# Reshaping a nanobody against a CopG family regulator

The target is a CopG family transcriptional regulator from Gammaproteobacteria, possibly just one domain of it.

Target sequence: MPNKTKVSFAVPTNLKNELQEHVIKDGYGLRGKSKWISEAVESLFEYNEFLELISYSDEMYGFDQIETAVLDYSLKHKLDKAVVEIRKEFPTLEGVKSRIMRTAVLQRILRS

The binding site is mostly helical. Leu53, Tyr56, Leu106, Ile109 and Leu110 form a hydrophobic surface, with Arg111 and several glutamates nearby and loops contributing Tyr47 and Met60.

The binder is a nanobody, numbered sequentially rather than by an antibody scheme.

Starting sequence: EVQLVESGGGLVQAGGSLRLSCVASGINGRLPAMAWYRQPPGNERDWVATIFGRKLEYADSVKGRFTVSRDNAKNTLYLQMNSLEPEDTATYYCWDLLRSIWGQGTLVTVSS

Folding the sequences together gives this model.
């Protein structure tokens, strides 16, 4: 898959379960998880103040699971660029990529 | 222990208004990622409105009629419902996304 790349991020068990339920409920099927997550990330980036939102994802408990999504290279590039920009503004903030990915999932679950 | 308790439901005629409250207990301070859902009789739970940080979103069916707000000093989420219609009849639930907890629900009945 020349235009795709794999991204992994830490999640609590409850968020992983919610994600799986919503992928099924939304009719994405067994192979639709990455598309569902990709759409969530695109939607988050359309919100110009998403930096505020990513600060709240650490109020969850238990980052004991790993979730994985295959993203288009163009979306991965946007993600990497966002990580760089956030680190410039908040240089001590850790786990920025995972925060963005979790926040994207959270905001889509909140709307469904 | 954190709990959410909804109140303010009742019987109202079409065209009327209600304000629902969701009081969070056992938390220290903030409700940054909250949503209202509703479950019509015999149907699945539907998303109504979200407040995530400063981001507000509404289902198309309620946009312009419902307003979500938050009072962090009182640990309370509100749903102001105006121009109520019989299809708004449902049990209304608040959801704290970050803590993964639901309230017990409050019944709203809109008569024609």

Every structure and outcome here came from computation, with no assay behind it. Each design was built on, and compared with, the best so far, the incumbent.

## Design 1: Glu57Arg

As for Glu57Arg, the nanobody ended up binding far worse in the prediction. Its CDR2 glutamate had formed a salt bridge with target Arg111. Arginine would put like charges together, a plausible reason why no reliable pose emerged.

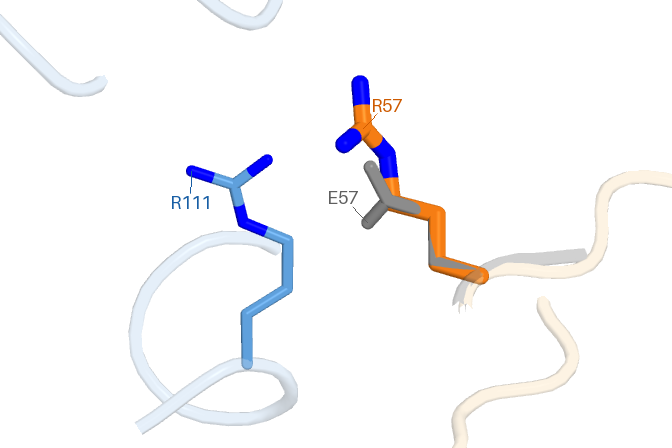
Glu57Arg overlaid on the earlier pose near target Arg111, with the old side chain gray, the new one orange and the target's residues blue. Here and below, any dashes link polar atoms that lie close in one sampled model; the description keeps to bonds found in a majority of the models.

## Design 2: Arg30Leu and Trp95Ser

The predicted affinity with Arg30Leu and Trp95Ser trailed the incumbent's badly. Arg30 in CDR1 had rested against target Tyr56, and Trp95 in CDR3 against target Glu18, Ile109 and Leu110. The complex could not be modelled confidently. Losing the large ring may have mattered, but neither substitution was tested alone.

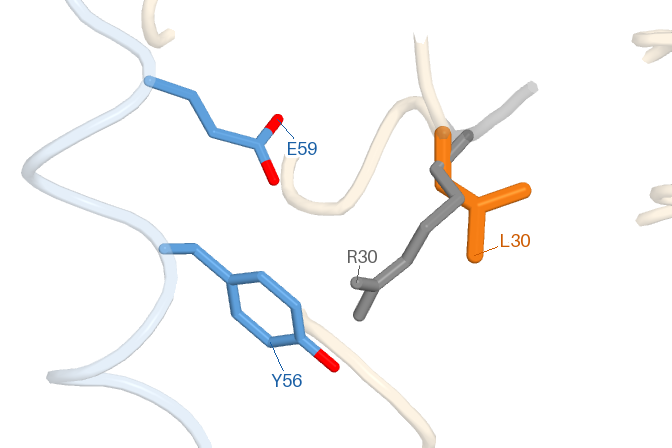
Arg30Leu overlaid on the earlier pose, with target Tyr56 and Glu59.

## Design 3: Phe52Gln

Phe52Gln brought a large loss in computed affinity. This CDR2 ring had nestled among target Leu53, Tyr56, Thr103, Gln107 and Leu110. A polar amide probably suited that largely hydrophobic patch poorly, and the variant's placement was uncertain.

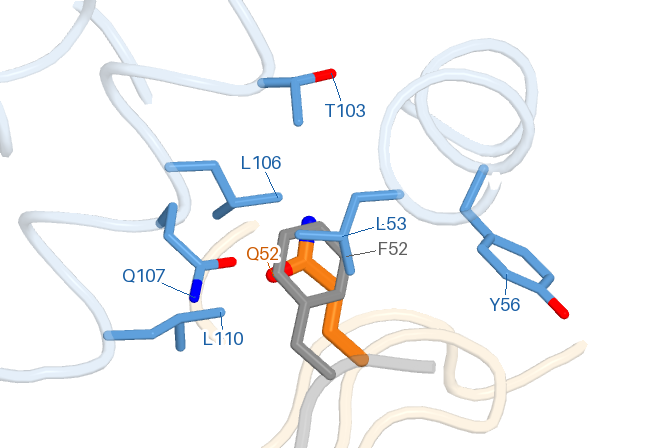
Phe52Gln with target Leu53, Tyr56, Thr103, Leu106, Gln107 and Leu110.

## Design 4: Glu57Trp

With Glu57Trp, the modelled association seemed to improve. The salt bridge disappeared, but tryptophan still lay against target Arg111. An aromatic face can pair well with arginine, which may have outweighed the lost charge. This became the incumbent.

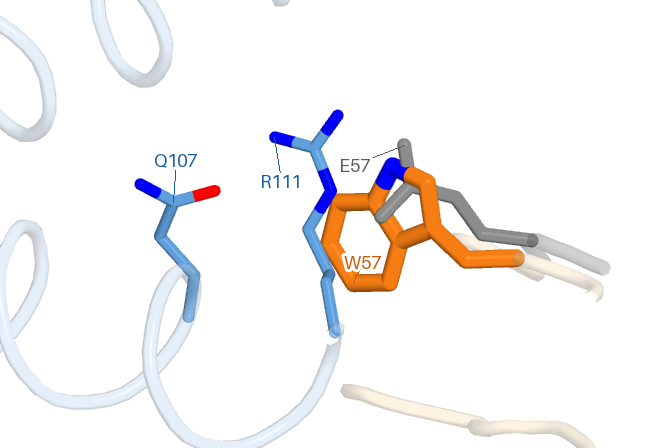
Glu57Trp with target Gln107 and Arg111.

## Design 5: Thr50Gly

With Thr50Gly, the nanobody's predicted hold tightened greatly. The CDR2 threonine had contacted target Leu110 and hydrogen-bonded to its backbone, whereas glycine hardly reached it. However, binder Trp47 now met Leu110, binder Trp57 reached target Tyr47, and binder Arg54 traded a backbone hydrogen bond to target Glu52 for a salt bridge. Removing the side chain may have let its neighbours settle closer. The glycine was carried forward.

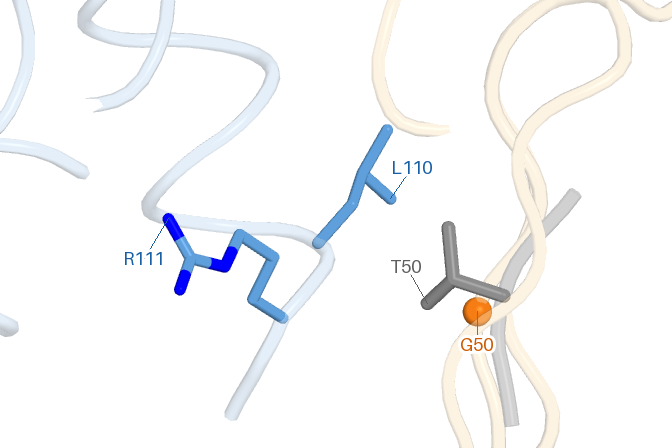
Thr50Gly with target Leu110 and Arg111.

## Design 6: Ile51Trp

Ile51Trp left the nanobody binding worse in the model. Both side chains at this CDR2 position only grazed target Leu110, and binder Leu98 gained contact with target Glu59. The contacts did not explain the loss.

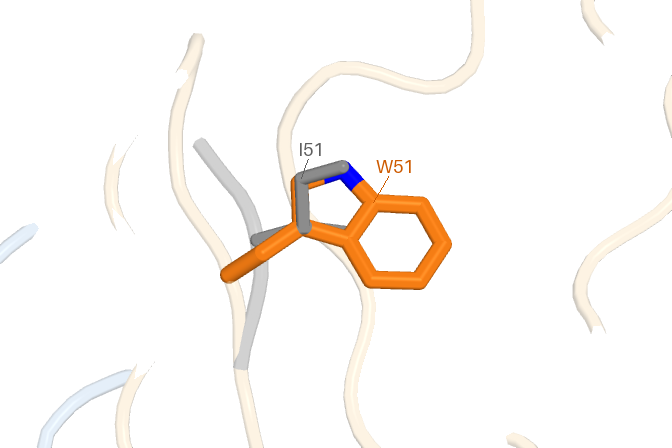
Ile51Trp, with no target residue close enough to draw.

## Design 7: Met34Tyr and Trp95Ala

The affinity predicted for Met34Tyr with Trp95Ala fell far below the incumbent's. CDR1 position 34 stayed marginal to the interface. Alanine lost the tryptophan's contacts with target Glu18 and Ile109, and binder Leu97 came away from target Leu106 and Ile109. That suggested Trp95 supported CDR3 packing, though the tyrosine may also have contributed.

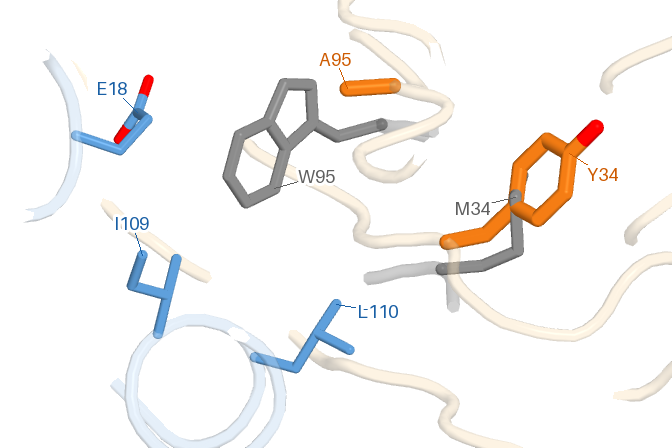
Trp95Ala and Met34Tyr with target Glu18, Ile109 and Leu110.

## Design 8: Ala35Leu and Gly53Tyr

Together, Ala35Leu and Gly53Tyr lowered computed affinity. Both made fuller contact than before: the CDR1 leucine with target Leu110, and the CDR2 tyrosine with target Tyr56 and, through a hydrogen bond, Glu59. But binder Pro32 lost target Tyr56, and binder Phe52 lost target Leu53 and Thr103. The added bulk may have displaced useful packing.

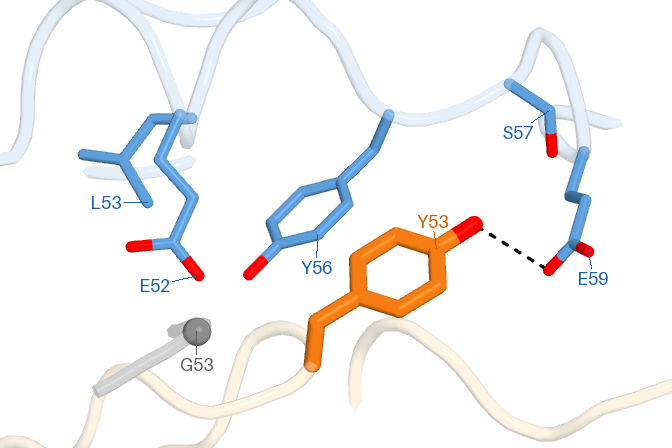
Gly53Tyr with target Glu52, Leu53, Tyr56, Ser57 and Glu59.

## Design 9: Arg54Lys

With Arg54Lys, the predicted association seemed to hold. The CDR2 arginine's salt bridge to target Glu52 gave way to a glancing contact, suggesting that this bridge contributed little. The incumbent stayed.

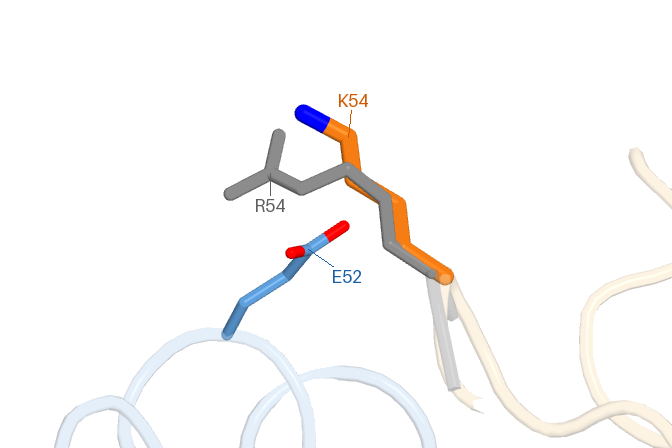
Arg54Lys with target Glu52.

## Design 10: Gly50Arg

With Gly50Arg, the modelled grip loosened sharply, and no dependable pose was found. Glycine had sat just off target Leu110, where there was probably little room for a long, charged side chain.

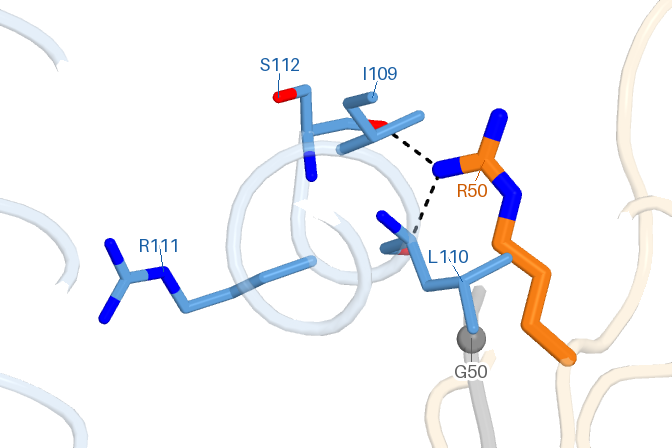
Gly50Arg with target Ile109, Leu110, Arg111 and Ser112.

## Design 11: Arg30Tyr

As for Arg30Tyr, the nanobody was predicted to bind about as well as before. The arginine had only brushed target Glu59, while tyrosine leaned on target Tyr56. The new contact brought no clear benefit, so arginine stayed.

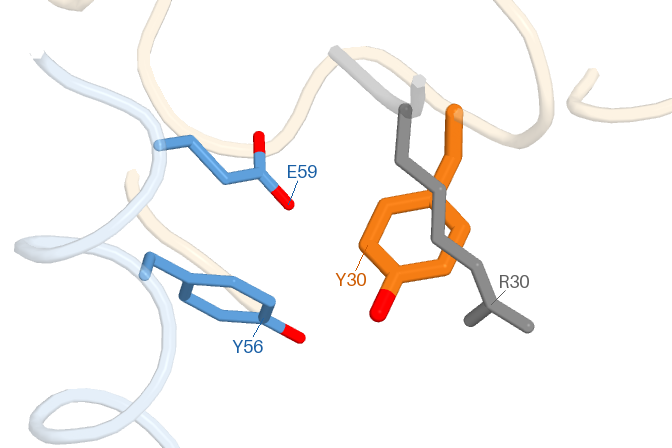
Arg30Tyr with target Tyr56 and Glu59.

## Design 12: Phe52Leu and Leu97Phe

The computed affinity with Phe52Leu and Leu97Phe exceeded the incumbent's. Binder Leu52 kept target Leu53, Tyr56, Gln107 and Leu110, but gave up Thr103 and Leu106. In CDR3, Phe97 kept target Leu106 and exchanged Ile109 and Leu110 for Asn14, Leu15 and Met60, adding a backbone hydrogen bond with Asn14. Binder Trp57 also gained a hydrogen bond to target Tyr47. The hydrophobic bulk may have been better distributed, though neither substitution could be credited alone. Both were carried forward.

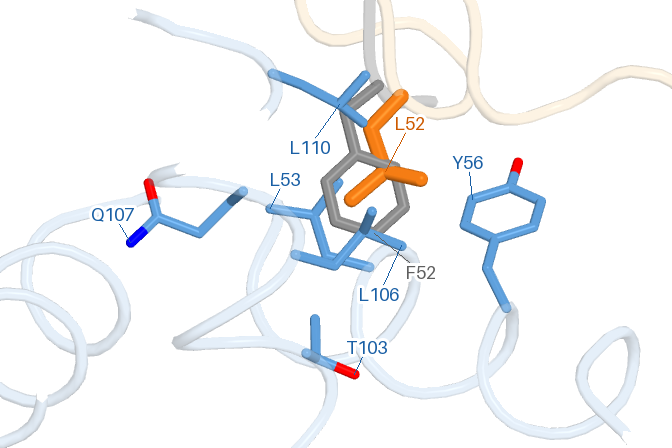
Phe52Leu with target Leu53, Tyr56, Thr103, Leu106, Gln107 and Leu110.

## Design 13: Ser100Tyr

Ser100Tyr cost predicted affinity. The CDR3 serine had hydrogen-bonded to target Asn14; tyrosine lay against Asn14 and bonded to target Glu18 instead. Meanwhile binder Trp95 lost target Leu110 and binder Leu98 lost target Met60, so the larger residue may have disturbed the loop's seating.

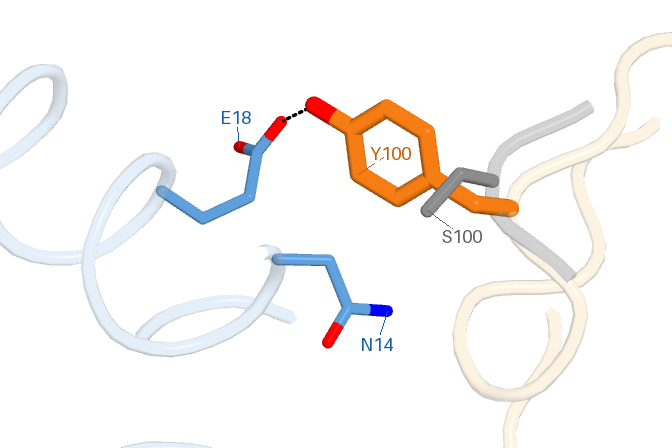
Ser100Tyr with target Asn14 and Glu18.

## Design 14: Gly53Ile and Trp95Ser

With Gly53Ile and Trp95Ser, the modelled association deteriorated steeply. Isoleucine made fuller contact than glycine, meeting target Glu52, Leu53 and Tyr56. Serine abandoned target Glu18, Ile109 and Leu110, and binder Trp47 and Trp57 lost their hydrogen bonds to the target. New salt bridges elsewhere did not compensate. Shrinking Trp95 was again a suspect, but again not isolated.

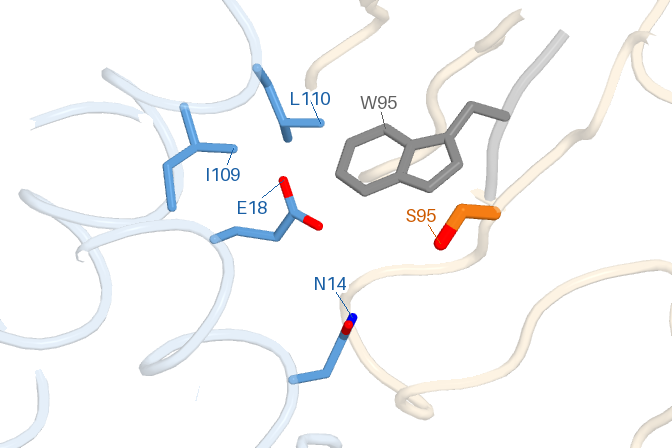
Trp95Ser with target Asn14, Glu18, Ile109 and Leu110.

## Design 15: Gly50Thr and Trp57Glu

With Gly50Thr and Trp57Glu, both returns to starting residues, the predicted hold became far looser. Threonine regained its hydrogen bond to the backbone of target Leu110. Glutamate kept only target Arg111, where tryptophan had also covered Tyr47, Gln107 and Leu110. Lost packing, including that of binder Trp95 on target Glu18 and Ile109, apparently outweighed the restored bond.

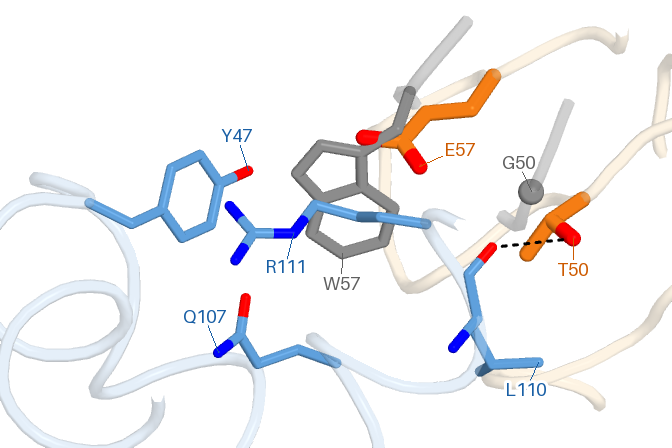
Trp57Glu and Gly50Thr with target Tyr47, Gln107, Leu110 and Arg111.

## Design 16: Ala35Ser and Leu98Ile

Ala35Ser with Leu98Ile left predicted binding about where it was. Serine, like alanine, scarcely reached target Leu110. The CDR3 isoleucine kept target Glu59 but lost Met60. These modest changes seemed tolerable together, and neither was adopted.

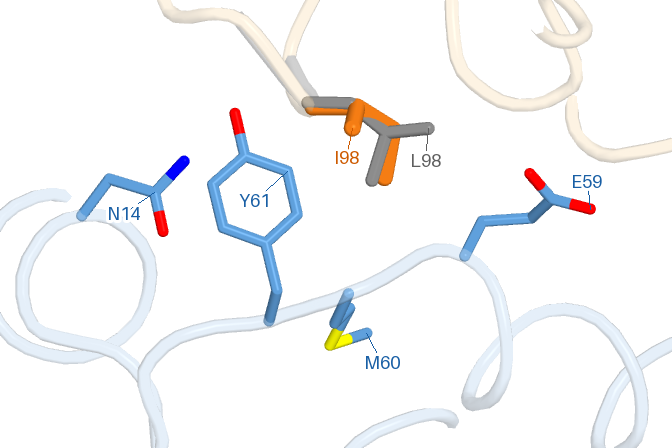
Leu98Ile with target Asn14, Glu59, Met60 and Tyr61.

## Design 17: Trp57Glu

The modelled affinity with Trp57Glu alone lagged far behind the incumbent's. Glutamate touched target Arg111 without recovering the original salt bridge, and the contacts with target Tyr47, Gln107 and Leu110 vanished. Binder Trp95 also lost target Ile109 and Leu110. This substitution thus sufficed for a large drop, suggesting that the ring helped seat the wider interface.

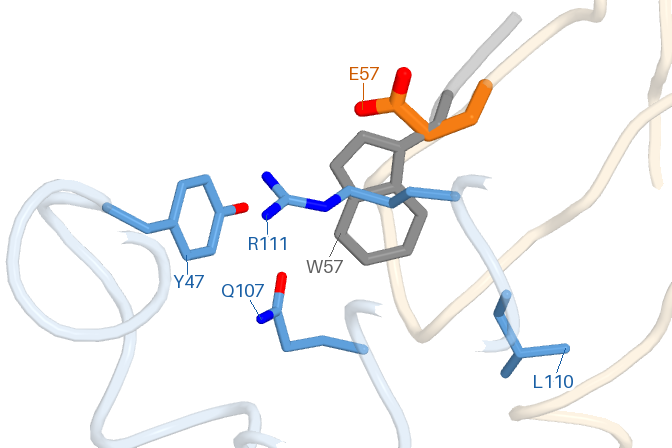
Trp57Glu with target Tyr47, Gln107, Leu110 and Arg111.

## Design 18: Arg30Lys

Arg30Lys produced essentially no change in computed affinity. In this incumbent, the arginine formed a salt bridge with target Glu59, and lysine preserved it. Since tyrosine had been tolerated earlier too, the position looked permissive. Arginine stayed.

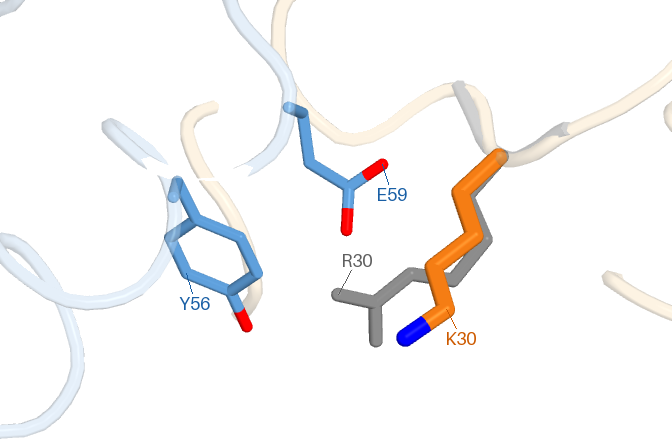
Arg30Lys with target Tyr56 and Glu59.

## Design 19: Gly50Phe and Leu98Tyr

With Gly50Phe and Leu98Tyr, the predicted association worsened greatly, and the pose shifted. Phenylalanine pressed against target Leu106 and Leu110, while tyrosine left target Glu59 and Met60 for Pro12, Asn14 and Tyr61. Binder Trp47 lost its hydrogen bond to the backbone of target Leu110. Crowding at binder position 50 would fit the earlier designs, but the tyrosine's share was unresolved.

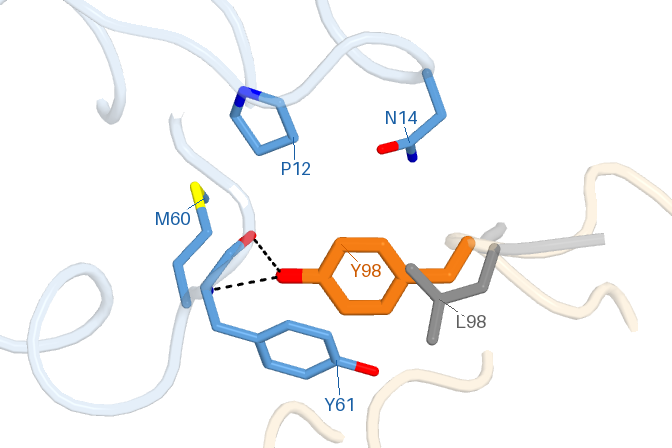
Leu98Tyr with target Pro12, Asn14, Met60 and Tyr61, the old binder overlaid on the new pose.

## What this target wants

The best was Design 12, carrying Thr50Gly, Phe52Leu, Glu57Trp and Leu97Phe. Its interface was modelled confidently, and it was predicted to bind far better than the start.

Final sequence: EVQLVESGGGLVQAGGSLRLSCVASGINGRLPAMAWYRQPPGNERDWVAGILGRKLWYADSVKGRFTVSRDNAKNTLYLQMNSLEPEDTATYYCWDFLRSIWGQGTLVTVSS

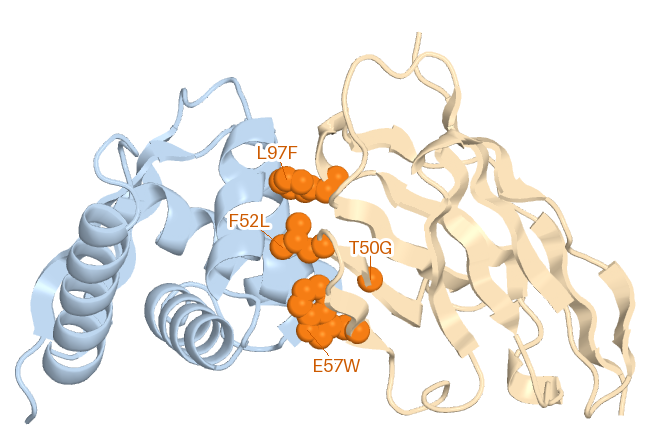
The final complex, with the target pale blue, the binder pale orange and side chains that differ from the start as orange spheres.

The predictions favored hydrophobic packing around target Leu110, with glycine at binder position 50 apparently leaving room for it. They favored tryptophan at binder position 57, spanning target Tyr47 to Arg111, and a hydrophobic residue at 52 against target Leu53 and Tyr56. Binder Leu52 did well in combination with Phe97, which reached target Leu15, Met60 and Leu106.

Framework Trp47, bonded to the backbone of target Leu110, was never varied. Binder Trp95 looked worth keeping, although every replacement came with another substitution. Binder positions 30 and 54 tolerated some change.

On the binder, the predictions argued against a charge at 57, glutamine at 52, larger residues at 50, and added bulk at 51 and 100, and possibly at 53. Extra hydrogen bonds and salt bridges were generally a poor trade when existing packing was lost.